Designing an antibody against the small subunit of 3-isopropylmalate dehydratase

The surface this antibody covers on the small subunit of 3-isopropylmalate dehydratase is a mix of helices and loops. It includes a cluster of aspartates, some hydrophobic side chains, and a loop of glycine and serines leading into an arginine.

Target sequence: MKGTAWKFGNDIDTDIIVPGRYLIYTDEERLSQHCMEGLDPEFNEKCKKGDFIVAGTNFGCGSSREHAPIALKGVGVSAVIAESFARIFYRNATNVGVPLLEAPGISKIVEDGEEITVDMENATITNENGESIEFKKLPPFMLEILEQGGLIEYLKNKR

Starting antibody Fv: VH: QVQLVQSGAEVKKPGASVKVSCKASGYTFTSHNMHWVRQAPGQGLEWMGWIYRGSDYTNFAQIFQGRVTLTRDTSISTAYMDLNRLKSDDTAVYYCARGEIIEGSDSSNILDVWGAGTTVTVSS VL: DIQMTQSPSSLSASVGDRVTITCQASQDVNDELNWYQQQPGKAPKLLIYDASSLYTGVPSRFSGSGSGTDFTFTISSLQPEDIGTYYCQQEFNGRTFGGGTKLEIK

Co-folded model of the target and the binder:
């Protein structure tokens, strides 16, 4: 997978991913129109399907609501890559079908706006200079959930 | 010693505005969110909004949207709350409070350190 | 908005008594519920976060339990310094405080 990296910092709160005034919406389309609005109001206009979010530590901290993962899914990013994720956010995003890639050291090798290559089979991320870093391999059941488009679809397909 | 020191009491007329300051010390100012909470005389606590640690992004309770502005000056570790078009029922003590992140917590903004409060009286 | 209903609104107890305060949310807030103490003339102070986790430096006589919509705060053996008003607060969506429980010592 190839796409442009949108680089952000540490401790990206779910209230930053989807501002509280938009929590009346529950659908991907309306929530995605406000995704990351707290840090970059132009993100929704400029982000292309297949791009990546690259962040520091503790991405998705804050509330356990699913609105933030739903917004991320609706905007069409291929994955969120971070130094680390908040535990409940990680579960919620996987359940709605958003890939989260934990890659310690990613902030040192990826610059904002850079094209990166993500190899899901070999669990590597490569920058424009050919430097590579590994991310934590996803368990097979998580890959299956993500491939089906979320937990609800996964359970439907489990006979 | 984490401290939040607030500006002094204010007396205002209806229709005026007020600006309350909150100076932080004893920690890295930009490492924590700052919240504002008010308490009318004899009443409970009412959350007003917060300003994000990583930028000037703000979020407000719905009843305050359009009337409250939260700002900060990171060079002097100070947060500000502006409330405009004051009414008599805006008479309250206004607190600033630091939003703490606890690793492993389901919440990211527990209010662990509070200022002493600023009394704002709105009377004709 | 999520409404928080706190009971009782006031209560009087003797030193050594077990004190129980309840809080009910209008919708499910998971365990994102905190308890604050406000002594007369002072700013509030955090006691419990995430429904049941004791904040650093808070005496072990304070405890919390519950999840979803129904939450309980307990003082196992009331002390003279526990006088004040106790507030629950949810953080699931916005930040809503309960109406408070005023605790007086007989």

All structures and binding changes here are predictions, not measurements. Antibody residues are tagged VH or VL, and untagged residues belong to the target. Numbering runs sequentially along each chain. Each round mutates the template, meaning the best design so far.

1. Q: How does arginine in place of VH Glu103 change binding? A: It boosts predicted binding. The glutamate, in CDR-H3, has no steady contact with the target, whereas arginine forms a salt bridge with Asp11 and a hydrogen bond to Thr57. A positive charge probably suits this acidic neighbourhood better than a negative one. The mutation joins the template.

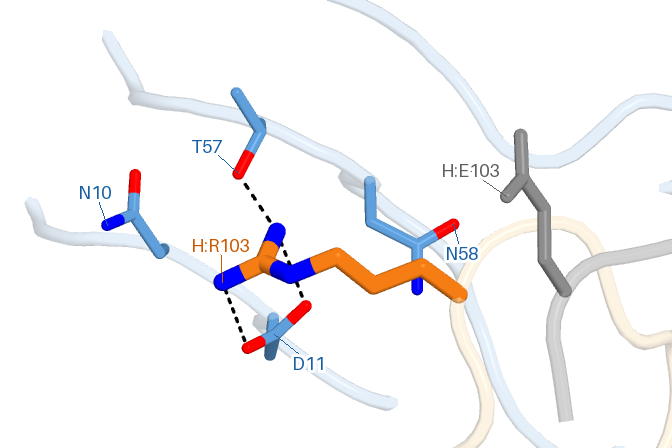
Arginine (orange) in place of VH Glu103 (gray), with target residues Asn10, Asp11, Thr57 and Asn58 in blue. In every panel, a dashed line is a polar contact in that particular model; a bond that most other predictions lack is treated as absent in the text.

2. Q: Do aspartate in place of VL Glu32 and methionine in place of VL Gly94 improve binding? A: Yes, in the prediction. The shorter acid in CDR-L1 keeps the packing against Ser63 and Ser64 and the hydrogen bonds to Ser64, and adds a bond to Ser63. In CDR-L3, methionine rests against Gly20, where glycine has no lasting partner. VH Ile101 also picks up packing with Cys61, and VL Asn30 with Ser64. Either mutation could account for the gain, and both carry forward.

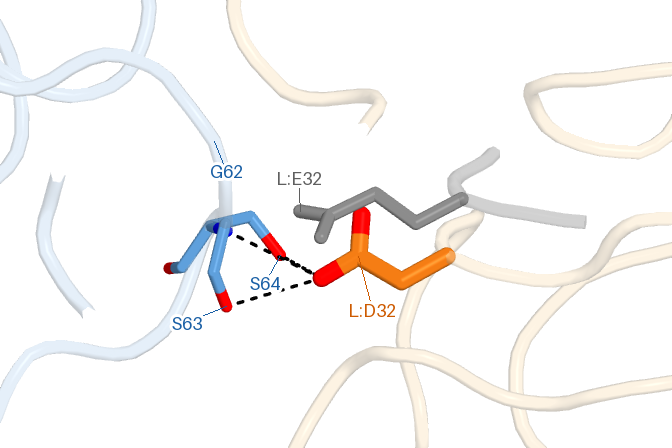
Aspartate in place of VL Glu32, beside target Gly62, Ser63 and Ser64.

3. Q: Is binding increased, decreased or unchanged with serine in place of VL Asn30? A: Essentially unchanged, as modelled. Asparagine hydrogen-bonds to Ser64 and packs against it, while the shorter serine only grazes it. VL Phe92 gains packing with Ser64, which may compensate. The template keeps its asparagine.

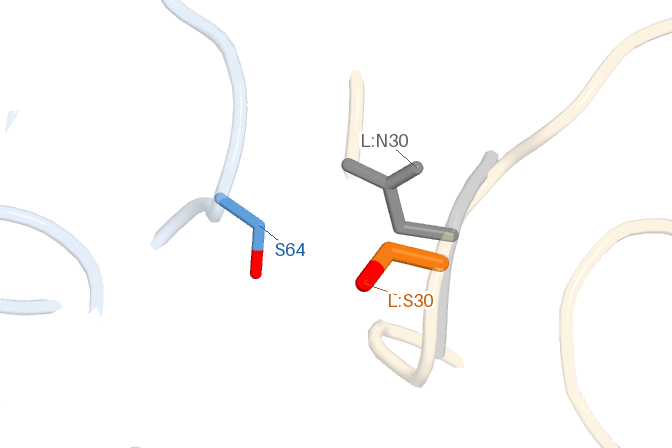
Serine in place of VL Asn30, beside target Ser64.

4. Q: What's the verdict on phenylalanine in place of VH Tyr52? A: Unfavourable, with far weaker predicted binding. Both rings lie against Ile16 and Leu39, so the contacts at this CDR-H2 position don't explain the drop. Elsewhere, hydrogen bonds disappear between VH Tyr57 and Glu37, and between the VH Thr58 backbone and Arg21. The hydroxyl may help position the loop, and tyrosine stays.

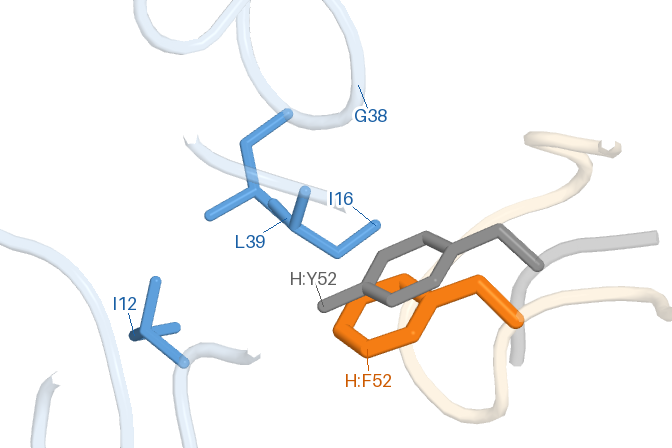
Phenylalanine in place of VH Tyr52, with target Ile12, Ile16, Gly38 and Leu39.

5. Q: What does lysine in place of VH Asn33 do to binding? A: It greatly boosts computed binding. The CDR-H1 asparagine hardly reaches Asp13, but lysine forms salt bridges with both Asp13 and Asp15. Pairing one long, positive side chain with two acids apparently outweighs two losses: the packing of VH Trp50 against Ile16, and a hydrogen bond from VH Ser55 to the Gly38 backbone. Lysine enters the template.

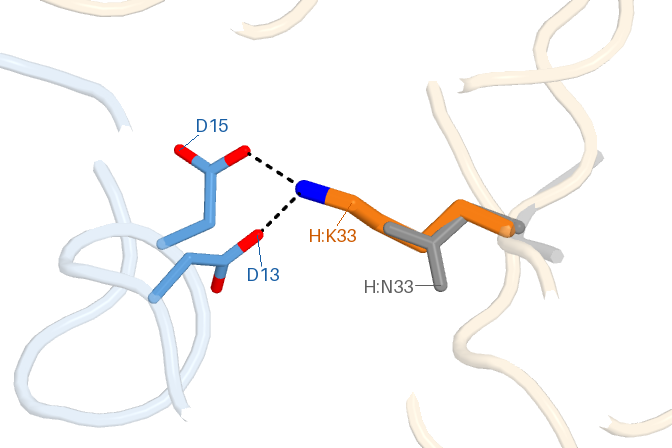
Lysine in place of VH Asn33, with target Asp13 and Asp15.

6. Q: Do leucine in place of VL Glu91 and tyrosine in place of VL Phe92 improve binding? A: Yes, they are predicted to. The CDR-L3 glutamate only brushes Gly62, Ser63 and Arg65, while leucine hydrogen-bonds to Arg65 through its own backbone. Tyrosine preserves phenylalanine's contacts with Arg65, and adds packing against His67 and a hydrogen bond to Glu66. Ser63 loses its bonds to VL Asp32 and the backbone at VL 92, but VH Ser107 gains one to Asn58, and VH Asn109 gains bonds to Asp15 and Gly62. The new hydroxyl and the removed charge could each contribute. Both mutations are kept.

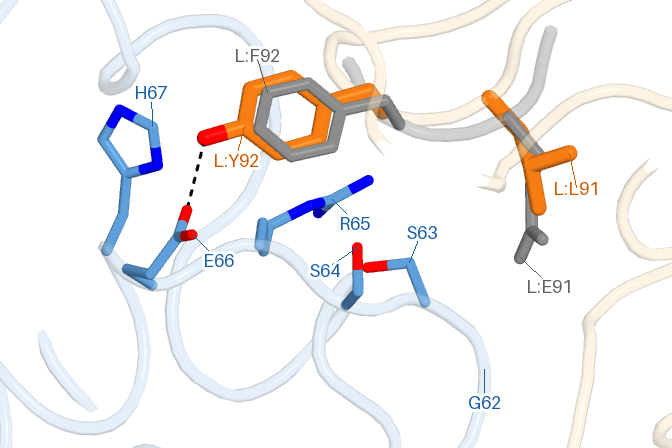
Leucine in place of VL Glu91 and tyrosine in place of VL Phe92, along target residues Gly62 to His67.

7. Q: Is binding increased, decreased or unchanged with histidine in place of VL Asp32? A: Sharply decreased, by prediction. Histidine retains the hydrogen bonds to Ser64 but no longer packs against it. The heavy chain suffers too, as VH Asn59 loses its bond to the Arg21 backbone, VH Asn109 its bond to Asp15, and VH Ile101 its packing with Asp13. The bulky ring may shift how the whole antibody sits. The template is unchanged.

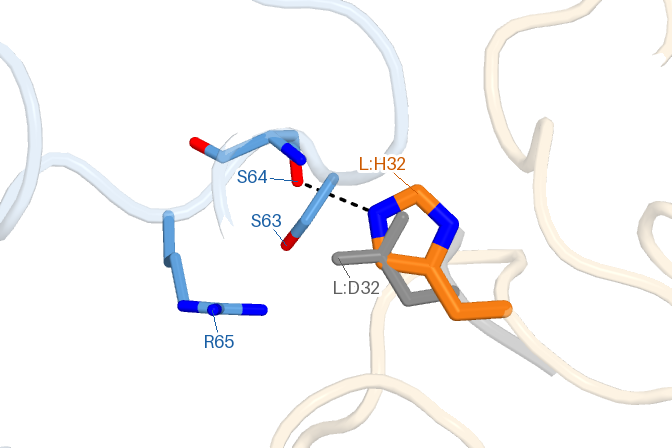
Histidine in place of VL Asp32, near target Ser63, Ser64 and Arg65.

8. Q: What's the verdict on serine in place of VL Asp32? A: Unfavourable, with weaker binding expected. Serine still hydrogen-bonds to Ser64 but gives up packing against both Ser63 and Ser64. It seems too small to fill the space, and it lacks the charge. New packing between VL Tyr92 and Ser64 isn't enough, so aspartate stays.

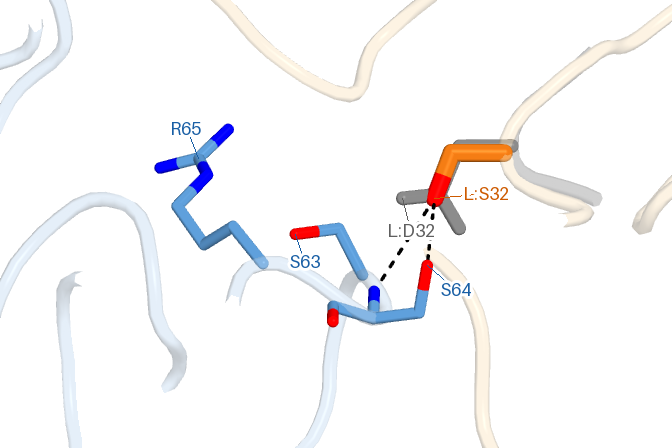
Serine in place of VL Asp32, near target Ser63, Ser64 and Arg65.

9. Q: How do lysine in place of VH Ile101 and tyrosine in place of VL Asn93 change binding? A: They severely erode predicted binding. In the template, the isoleucine sits against Asp13 and Cys61, and the asparagine against Leu23. The variant can't be placed reliably on the target, so there are no new contacts to interpret and neither mutation can be singled out. Both are dropped.

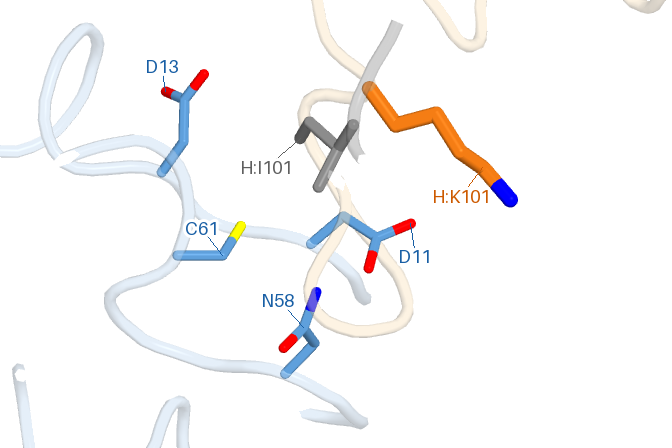
Lysine in place of VH Ile101, overlaid on the template's pose, with target Asp11, Asp13, Asn58 and Cys61.

10. Q: Does valine in place of VH Ser107 improve binding? A: No, modelled binding gets worse. Valine still touches Cys61 but has no hydroxyl to bond with Asn58, a plausible cause. It does gain a backbone hydrogen bond with Gly62, while VH Ser55 bonds to Gly38, VH Tyr57 meets Arg21, and VH Ile101 trades Asp13 for Asp11. Extra contacts need not mean a better design, and serine remains.

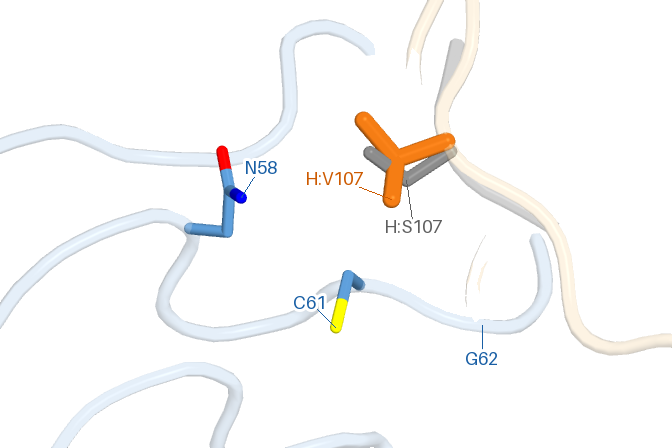
Valine in place of VH Ser107, with target Asn58, Cys61 and Gly62.

11. Q: Is binding increased, decreased or unchanged with arginine in place of VH Trp50? A: Greatly decreased, as computed. The CDR-H2 tryptophan lies against Asp15 and Pro19. The arginine variant yields no trustworthy pose, leaving its contacts unknown. Even beside an aspartate, a flexible positive side chain may be a poor substitute for a broad ring. The template keeps tryptophan.

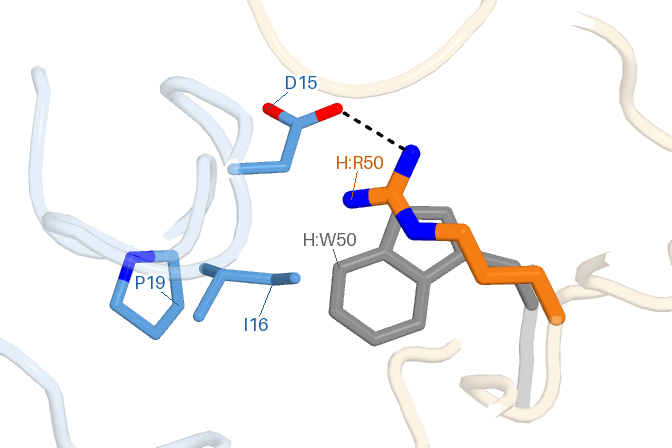
Arginine in place of VH Trp50, with target Asp15, Ile16 and Pro19.

12. Q: What's the verdict on threonine in place of VL Asp32? A: Unfavourable, as predicted binding weakens. Threonine keeps the packing with Ser63 but loses all of aspartate's contacts with Ser64, and VL Asn30 stops packing there too. Its branched shape may fit this loop poorly. The mutation is set aside.

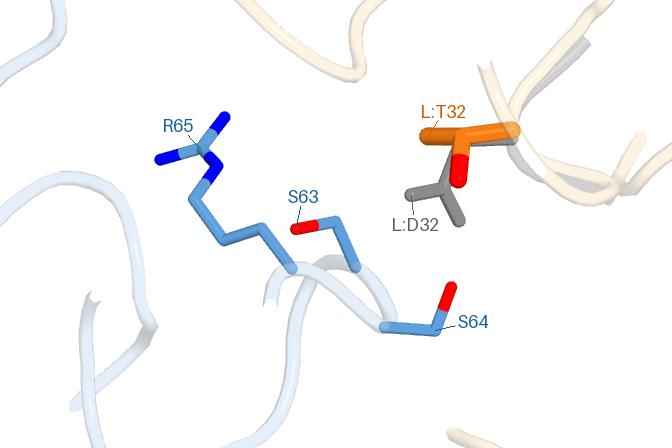
Threonine in place of VL Asp32, near target Ser63, Ser64 and Arg65.

13. Q: What does asparagine in place of VL Asp32 do to binding? A: It erodes computed binding. The amide keeps the hydrogen bonds to Ser64 and the packing with Ser63, but not the packing with Ser64. VL Asn30 moves its bond to the Ser64 backbone and VL Leu91 gains one to Ser63, while VH Ser107 and VH Asn109 lose theirs to Asn58 and Gly62. Asparagine is nearly aspartate's shape, so charge probably matters, perhaps through nearby Arg65, although the template shows no salt bridge there. Aspartate stays.

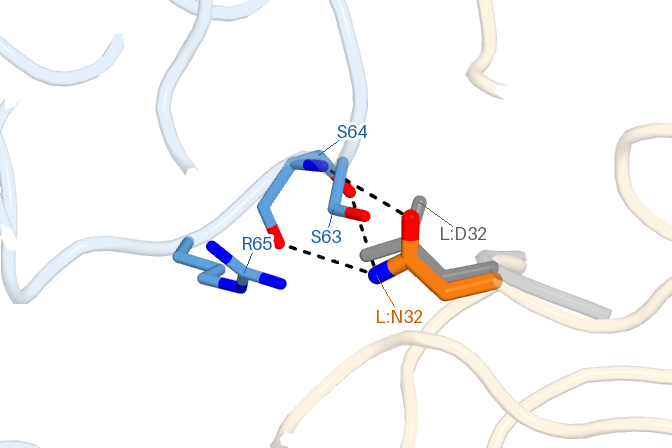
Asparagine in place of VL Asp32, near target Ser63, Ser64 and Arg65.

14. Q: Do threonine in place of VL Asp32 and alanine in place of VL Met94 improve binding? A: No, predicted binding is far worse. Threonine again lets go of Ser64, and alanine loses methionine's packing against Gly20 and Arg21. VH Lys33 gains packing with Asp15, but CDR-H3 loses contacts with Asp13, Gly62 and Ile88. Threonine alone costs less in round 12, suggesting that methionine's reach contributes. Neither mutation is kept.

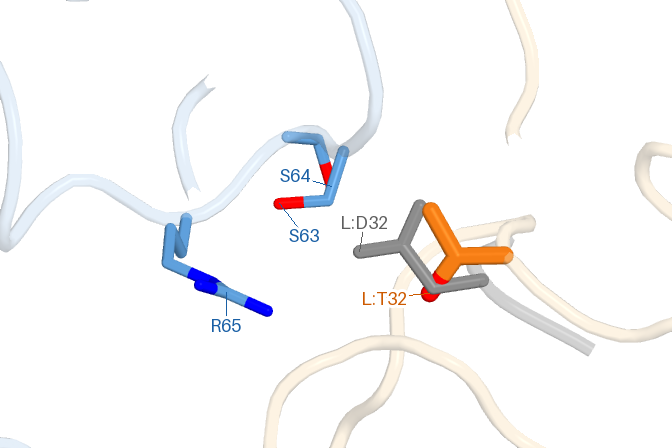
Threonine in place of VL Asp32 in the double mutant, near target Ser63, Ser64 and Arg65.

The best design is the template from round 6, predicted to bind far better than the starting antibody. It carries VH Lys33, VH Arg103, VL Asp32, VL Leu91, VL Tyr92 and VL Met94.

Final sequence: VH: QVQLVQSGAEVKKPGASVKVSCKASGYTFTSHKMHWVRQAPGQGLEWMGWIYRGSDYTNFAQIFQGRVTLTRDTSISTAYMDLNRLKSDDTAVYYCARGEIIRGSDSSNILDVWGAGTTVTVSS VL: DIQMTQSPSSLSASVGDRVTITCQASQDVNDDLNWYQQQPGKAPKLLIYDASSLYTGVPSRFSGSGSGTDFTFTISSLQPEDIGTYYCQQLYNMRTFGGGTKLEIK

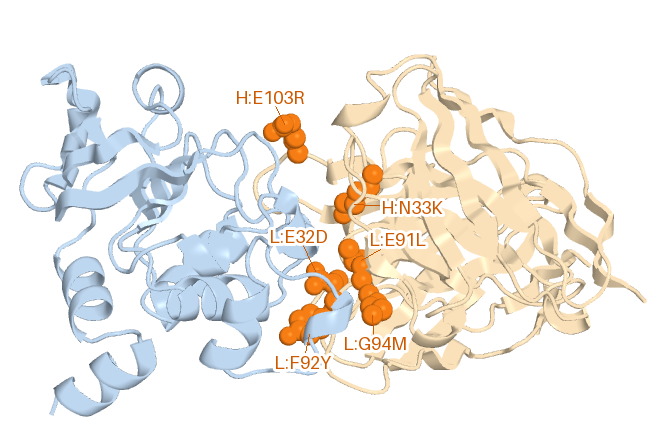
The final complex, with the target pale blue, the antibody pale orange and side chains that differ from the start as orange spheres.

So what does this target want? The predictions favour long, positive side chains that reach its aspartates from otherwise underused positions: lysine at VH 33 for Asp13 and Asp15, and arginine at VH 103 for Asp11. They also favour keeping the broad ring of VH Trp50, the hydroxyl of VH Tyr52, and a small, polar serine at VH 107 facing Asn58.

On the light chain, aspartate at VL 32 suits Ser63 and Ser64 better than histidine, serine, threonine or asparagine does. Methionine at VL 94 appears useful over Gly20 and Arg21, and VL Leu91 and VL Tyr92 are favoured as a pair along Arg65 to His67. VL 30 tolerates serine.

The predictions discourage assuming that a similar shape will serve when it drops a hydroxyl or a charge. They also warn against trading a well-packed side chain for a positive one just because an acid is near, as at VH 50 and possibly VH 101.